The target is thioredoxin from Methylobacterium: MTIPSVTDATFQAEVLDTAAPVLLKLWAPWCGPCRAMNPVIEEVAAEYADEIAVRAANIEADPAIAERLAVRGIPLLVLFRDGAEVGRVSGVLSKTRVCVFIDGHLGSAE

The starting binder is a nanobody, numbered sequentially along its chain: QVQLVETGGGLVQPGGSLRLSCTASGFTDDYYILTWYRQAPGKQRELVAVISLSYGDTNYTDSVRGRFTISRDNTKNMVYLQMNSLKPEDTAVYYCNVYNYKSWGQGTQVTVSS

Structure prediction before any mutation:
């Protein structure tokens, strides 16, 4: 399963102007660890399908996104809610760590 | 408060080699991407090479691929750009920076003259 991409042209509509929170993965083709996270992010997307949207942005293809978010390094996950960034976390993470990150910012511990 | 200082530039004949050094300090974590850029007179600054500090992944612009090598020595807080098979079109001021940082140092001049 491929995580949907956003571009400089679609970022506003698909990340900021959304009813659901958005988890955005920043990556680049040369970043092996970024690709290693793909299975984790796909599992998170499936588990949170009714709660969040999950998207990816290639910082080489769409440098304005990376500039806007002040990306200094990758892999990077950024969580958006109501058109604003609510948190970010860097590095290669387990599914559990990603879920804790999401839950901690959205308050979705049931 | 990341601090980056470039050294190692000089004058070299075509086909020669130089190694540029970037002394790096002030990092608050290991997830930065370090870059080498260059700017020839009258041209826009262009990306030359990148290295991930945490993971060691690298990439290069096509015009230098196979000739330049970016590397890191964590024990000395150093990032290097080894430049081989230099050509006159490689003449530029070379800059080391963190990806997306807007502040630039003075750079180091590389001149490849026939």
């Amino acid at each position: 399963m491929t995580i949907p991409s956003v571009t400089d042209a679609t970022f506003q509509a698909e990340v900021l102007d959304t009813a659901a929170p958005v988890l955005l993965k920043l990556w680049a083709p040369w970043c092996g660890p970024c690709r290693a996270m793909n299975p984790v992010i796909e599992e998170v997307a499936a588990e949170y399908a009714d709660e969040i949207a999950v998207r990816a942005a290639n910082i080489e293809a769409d440098p304005a996104i990376a500039e806007r978010l002040a990306v200094r390094g990758i892999p990077l996950l950024v969580l958006f809610r109501d058109g604003a960034e609510v948190g970010r976390v860097s590095g290669v993470l387990s599914k559990t760590r990603v879920c804790v990150f999401i839950d901690g910012h959205l308050g979705s511990a049931e | 408060q990341v601090q980056l200082v470039e050294t190692g530039g000089g004058l070299v004949q075509p086909g020669g080699s130089l190694r540029l050094s970037c002394t790096a300090s002030g990092f608050t974590d290991d997830y930065y991407i370090l870059t080498w850029y260059r700017q020839a007179p009258g041209k826009q600054r262009e990306l030359v090479a990148v290295i991930s500090l945490s993971y060691g992944d690298t990439n290069y612009t096509d015009s230098v691929r196979g000739r330049f090598t970016i590397s890191r020595d964590n024990t000395k807080n150093m990032v290097y750009l080894q430049m081989n098979s230099l050509k006159p079109e490689d003449t530029a001021v070379y800059y080391c920076n963190v990806y997306n940082y807007k502040s630039w140092g003075q750079g180091t001049q590389v001149t490849v003259s026939s």

All structures and binding effects described here come from computation rather than measurement.

## Variant 1: CDR3 tyrosines

Y99W with Y101R is predicted to impair binding severely. In the starting design, which serves as the template, Y99 lies against target I59, A66 and V71, while Y101 grazes target R72. The variant has no reliable pose; tryptophan may crowd the site, and arginine may repel R72.

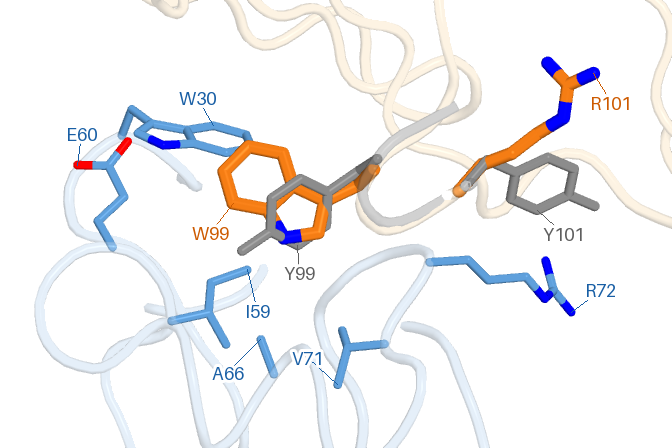
Y99W and Y101R near target I59, A66, V71 and R72, with old side chains gray, new ones orange and target residues blue. Throughout, dashed lines are the polar contacts of just the one model drawn; some don't hold up in repeat predictions, and the text doesn't count them.

## Variant 2: Two asparagines

Predicted binding is greatly impaired by N59F and N100R. The template's N59 hydrogen-bonds to target E60, and its N100 to the backbone of target A66 and V71. No dependable complex emerges, perhaps because neither replacement reproduces a compact amide's bonds.

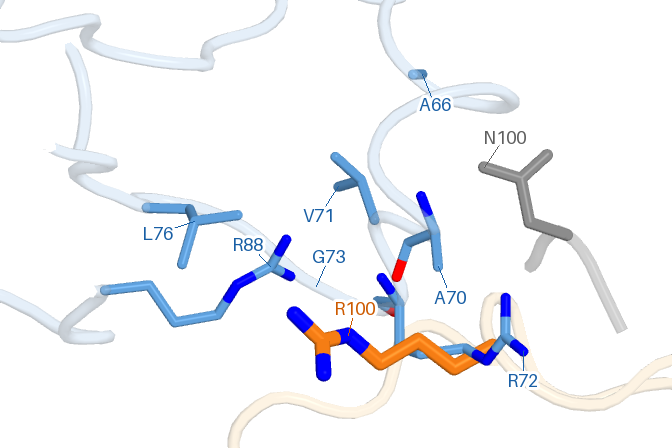
N100R, overlaid on the template's pose, near target A66, V71 and R72.

## Variant 3: CDR2 and CDR3

Y55M, N59Y and K102Y are predicted to impair binding sharply. They replace a ring resting on target P33, P75 and V92, the amide bonded to target E60, and the lysine paired with target E67. Any of these losses could matter, and the new contacts are uncertain.

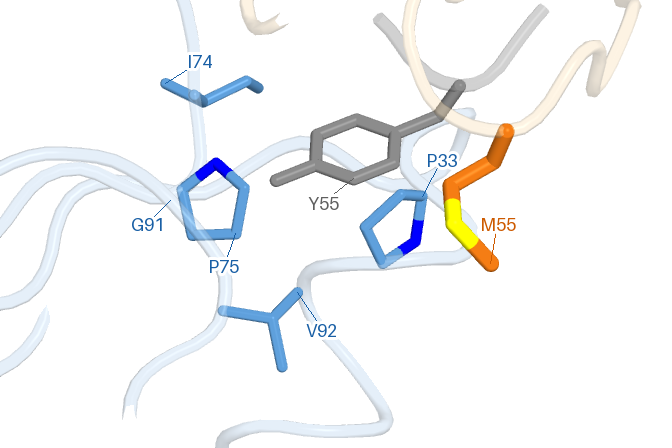
Y55M beside target P33, P75 and V92.

## Variant 4: Positions 55 and 99

Y55F and Y99L are predicted to improve binding, and this variant becomes the template. F55 keeps the packing against target P33, P75 and V92 without the hydrogen bond to V92, suggesting that the hydroxyl is dispensable on this nonpolar patch. L99 trades target I59, A66 and V71 for R72. Either edit could supply the gain.

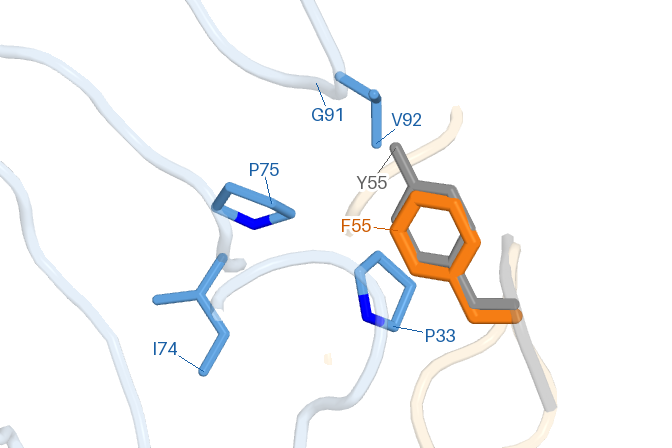
Y55F beside target P33, P75 and V92.

## Variant 5: Positions 50 and 100

Combining V50I with N100M strongly impairs predicted binding. The template's V50 touches target W30, where extra bulk might fit poorly, and methionine cannot replace N100's side-chain hydrogen bonds to the target backbone. Without a trustworthy pose, both explanations remain tentative.

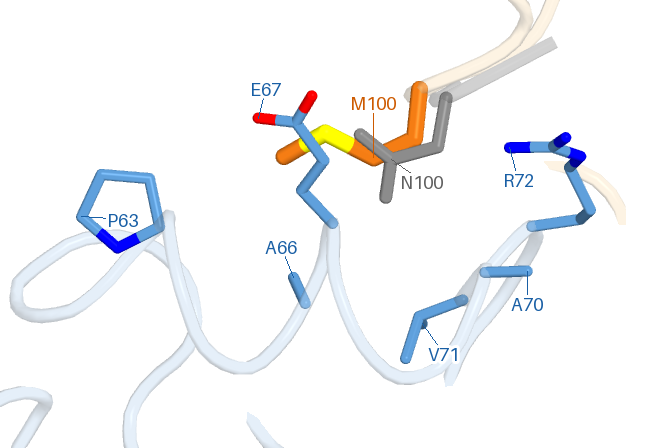
N100M near target A66, V71 and R72.

## Variant 6: Positions 55, 59 and 102

F55L, N59D and K102R are predicted to impair binding markedly. The variant cannot be placed reliably. Leucine removes the ring beside target P33 and P75, and aspartate may repel target E60, formerly N59's partner. Arginine preserves the charge that paired with target E67, but changes its geometry.

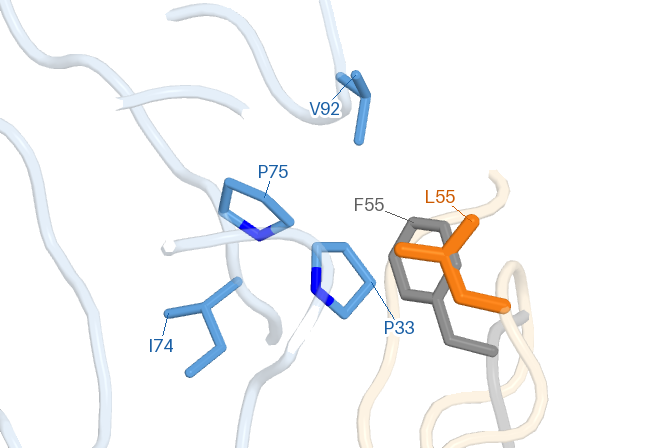
F55L near target P33, P75 and V92.

## Variant 7: CDR1

With D30P, Y32A and I33L, binding is predicted to improve, and all three enter the template. Like I33, L33 nestles against target W30, G73 and I74 and bonds backbone to backbone with target R72. A32 largely surrenders Y32's contact with R72, position 30 has no lasting contact either way, and binder N100 gains packing against target E67. Proline might stiffen the loop, but the contacts offer no clear explanation.

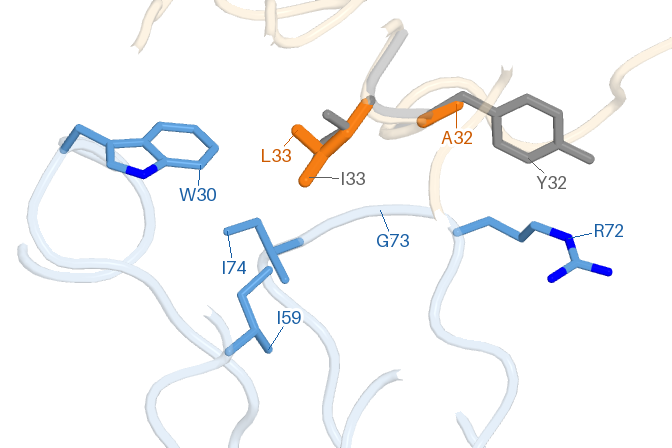
I33L and Y32A beside target W30, R72, G73 and I74.

## Variant 8: Positions 29, 57 and 101

D29T, D57Y and Y101E are predicted to impair binding. T29 stays peripheral, while E101 turns a glancing contact with target R72 into a salt bridge. Y57 adds packing against target C31 and P33 and hydrogen-bonds to the target backbone at I74 instead of G32. These apparently useful contacts do not explain the decline.

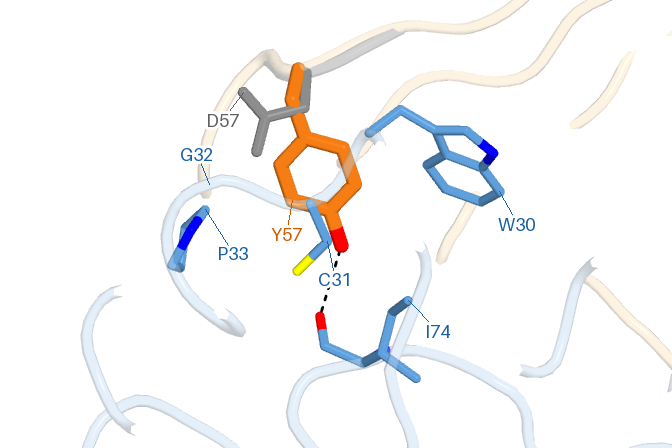
D57Y beside target W30, C31, G32, P33 and I74.

## Variant 9: Positions 55 and 101

A large impairment of binding is predicted for F55Y with Y101R. Y55 retains target P33 and V92 but loses P75, and the starting design's hydrogen bond does not return. R101 presses against target R72, which tyrosine only brushed, so repulsion between like charges may contribute.

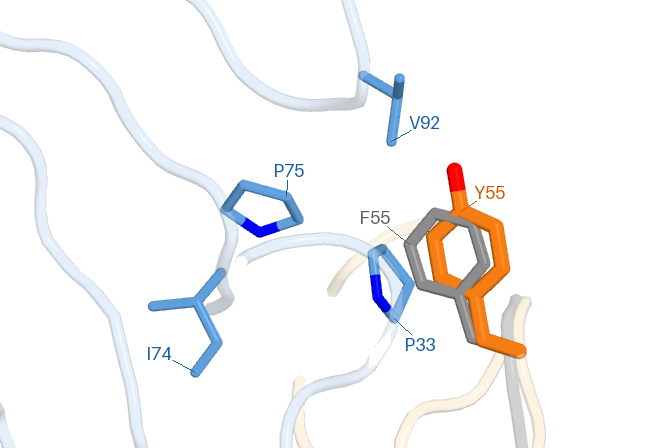
F55Y near target P33, P75 and V92.

## Variant 10: Positions 32, 100 and 101

A32Y, N100I and Y101W are predicted to impair binding greatly. Y32 and W101 both make fuller contact with target R72. I100 still touches target A66 and E67 but loses the hydrogen bonds to target A66, V71 and R72. Added aromatic packing apparently cannot compensate for that polar anchor.

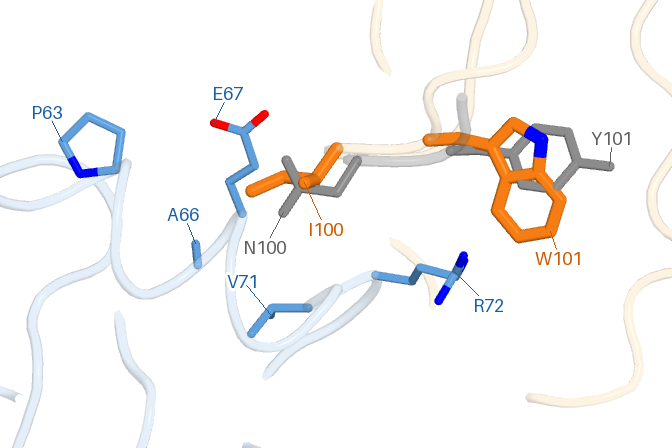
N100I and Y101W beside target A66, E67, V71 and R72.

## Variant 11: Along CDR3

Together, L99Y, N100S and K102D impair predicted binding. Y99 returns from target R72 to I59 and A66. The shorter S100 keeps bonds to target V71 and R72 but misses A66, and binder D57 slips off target W30. D102 forfeits lysine's salt bridge to target E67, plausibly because both residues are now negative.

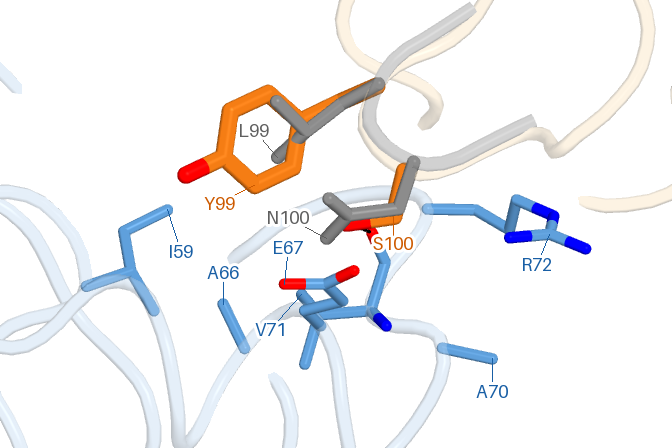
N100S and L99Y near target I59, A66, V71 and R72.

## Variant 12: Positions 29 and 31

D29T and Y31V are predicted to impair binding severely, leaving no credible pose. The template's D29 only skims the target, whereas Y31 lies against target S90 and G91 and shares a backbone hydrogen bond with target I74. Losing the ring seems the likelier cause.

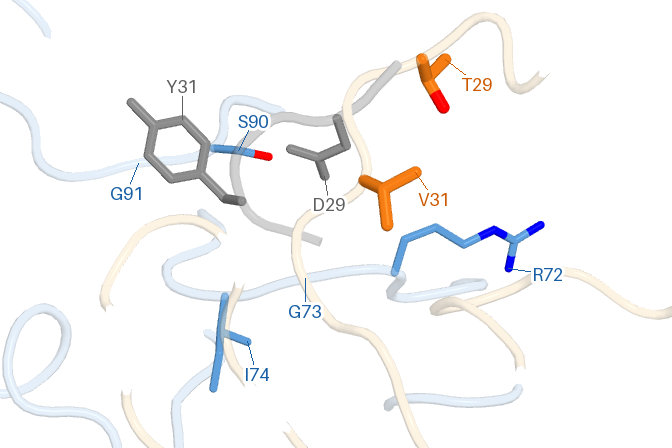
Y31V and D29T, overlaid on the template's pose, near target I74, S90 and G91.

## Variant 13: Positions 29, 33 and 99

Binding is predicted to be impaired by D29N, L33I and L99F. Positions 29 and 33 keep their partners, while F99 leaves target R72 for I59 and A66, and binder N100 loses its packing against target E67. Tyrosine shifts similarly in variant 11, hinting that leucine suits position 99 better than a ring.

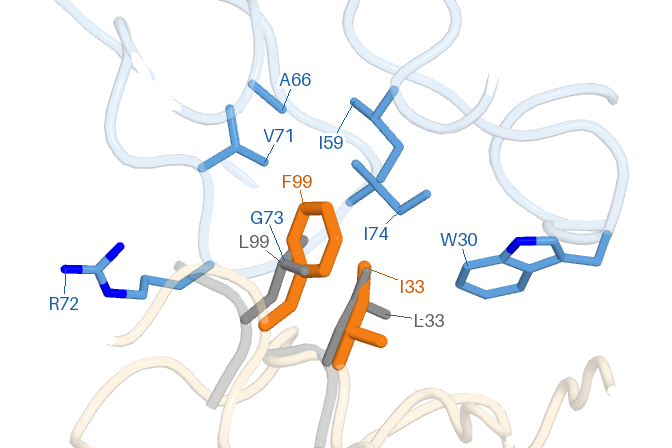
L33I and L99F near target W30, I59, A66 and R72.

## Variant 14: Positions 33 and 57

L33T plus D57E is predicted to impair binding sharply. Threonine offers less nonpolar surface than leucine to target W30 and I74, and the longer glutamate may misalign D57's bond to the backbone of target G32. The pose is too uncertain to confirm either idea.

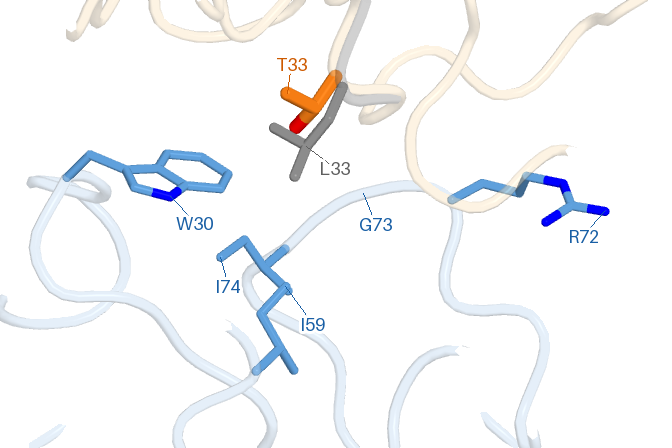
L33T near target W30, G73 and I74.

## Variant 15: Positions 29, 31 and 99

D29H, Y31Q and L99I heavily impair predicted binding, and no convincing complex results. Histidine replaces a marginal contact, glutamine removes the ring beside target S90 and G91, and isoleucine alters the branching beside target R72. Their effects cannot be separated.

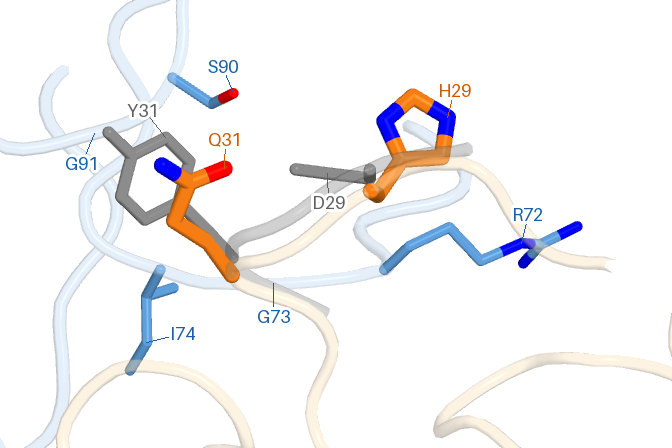
Y31Q and D29H near target I74, S90 and G91.

## Variant 16: Positions 31 and 99

Y31W and L99G are predicted to impair binding strongly. Tryptophan may be too large for Y31's place by target S90 and G91, while glycine removes the side chain touching target R72 and may loosen CDR3. The variant's own contacts are unresolved.

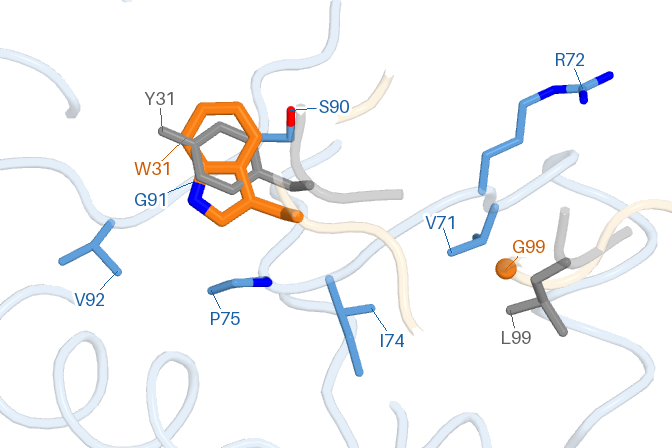
Y31W and L99G near target R72, S90 and G91.

## Variant 17: Positions 31 and 57

For Y31N with D57L, the prediction is severely impaired binding. N31 hydrogen-bonds to target S90 but loses target G91 and the backbone bond to I74. L57 touches target C31 and P33, giving up W30 and the bond to G32. The lost backbone bonds may outweigh the new contacts.

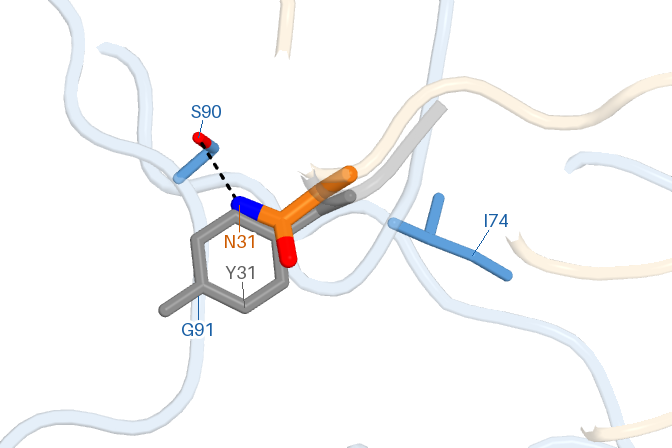
Y31N beside target I74, S90 and G91.

## Variant 18: Positions 52, 53 and 101

S52I, L53W and Y101N are predicted to improve binding, and all are kept. Where serine had no stable contact, I52 meets target W30, C31 and P33, probably burying nonpolar surface. N101 packs against and hydrogen-bonds to target R72, which tyrosine merely grazed. Position 53 still makes no persistent contact.

Other binder residues adjust. D29 bonds to target S90, Y31 exchanges packing against target S90 for P33 and I74, F55 leaves target V92, and D57 leaves target W30. No single edit can be credited.

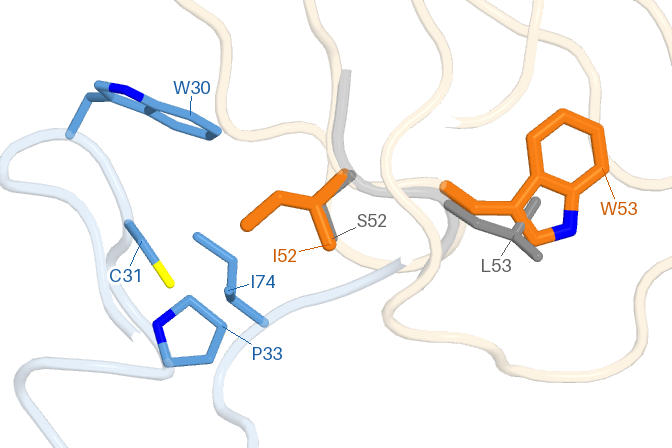
S52I and L53W with target W30, C31, P33 and I74.

## What the target favors

Variant 18 is the best design overall, with predicted binding greatly improved over the start. It carries D30P, Y32A, I33L, S52I, L53W, Y55F, Y99L and Y101N.

Its sequence is: QVQLVETGGGLVQPGGSLRLSCTASGFTDPYALLTWYRQAPGKQRELVAVIIWSFGDTNYTDSVRGRFTISRDNTKNMVYLQMNSLKPEDTAVYYCNVLNNKSWGQGTQVTVSS

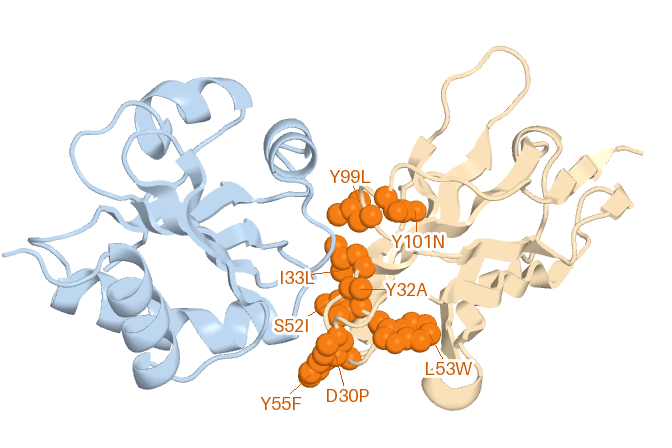
The final complex, with the target pale blue, the binder pale orange and side chains that differ from the start as orange spheres.

The predictions favor nonpolar cover around target W30, P33 and I74, supplied by the binder's aliphatic L33, V50 and I52 and aromatic Y31 and F55. Backbone bonds from binder positions 31 and 33 hold target I74 and R72, while binder V98 and L99 rest against R72. Short polar side chains complete the fit: binder D29 bonds to target S90, D57 to G32, N59 to E60, N100 to A66 and V71, and N101 to R72.

The predictions disfavor replacing binder Y31, D57, N59, N100 or K102, making position 33 polar, or placing a ring at 99 or arginine at 101. Because every variant combines edits, each of these preferences remains an inference.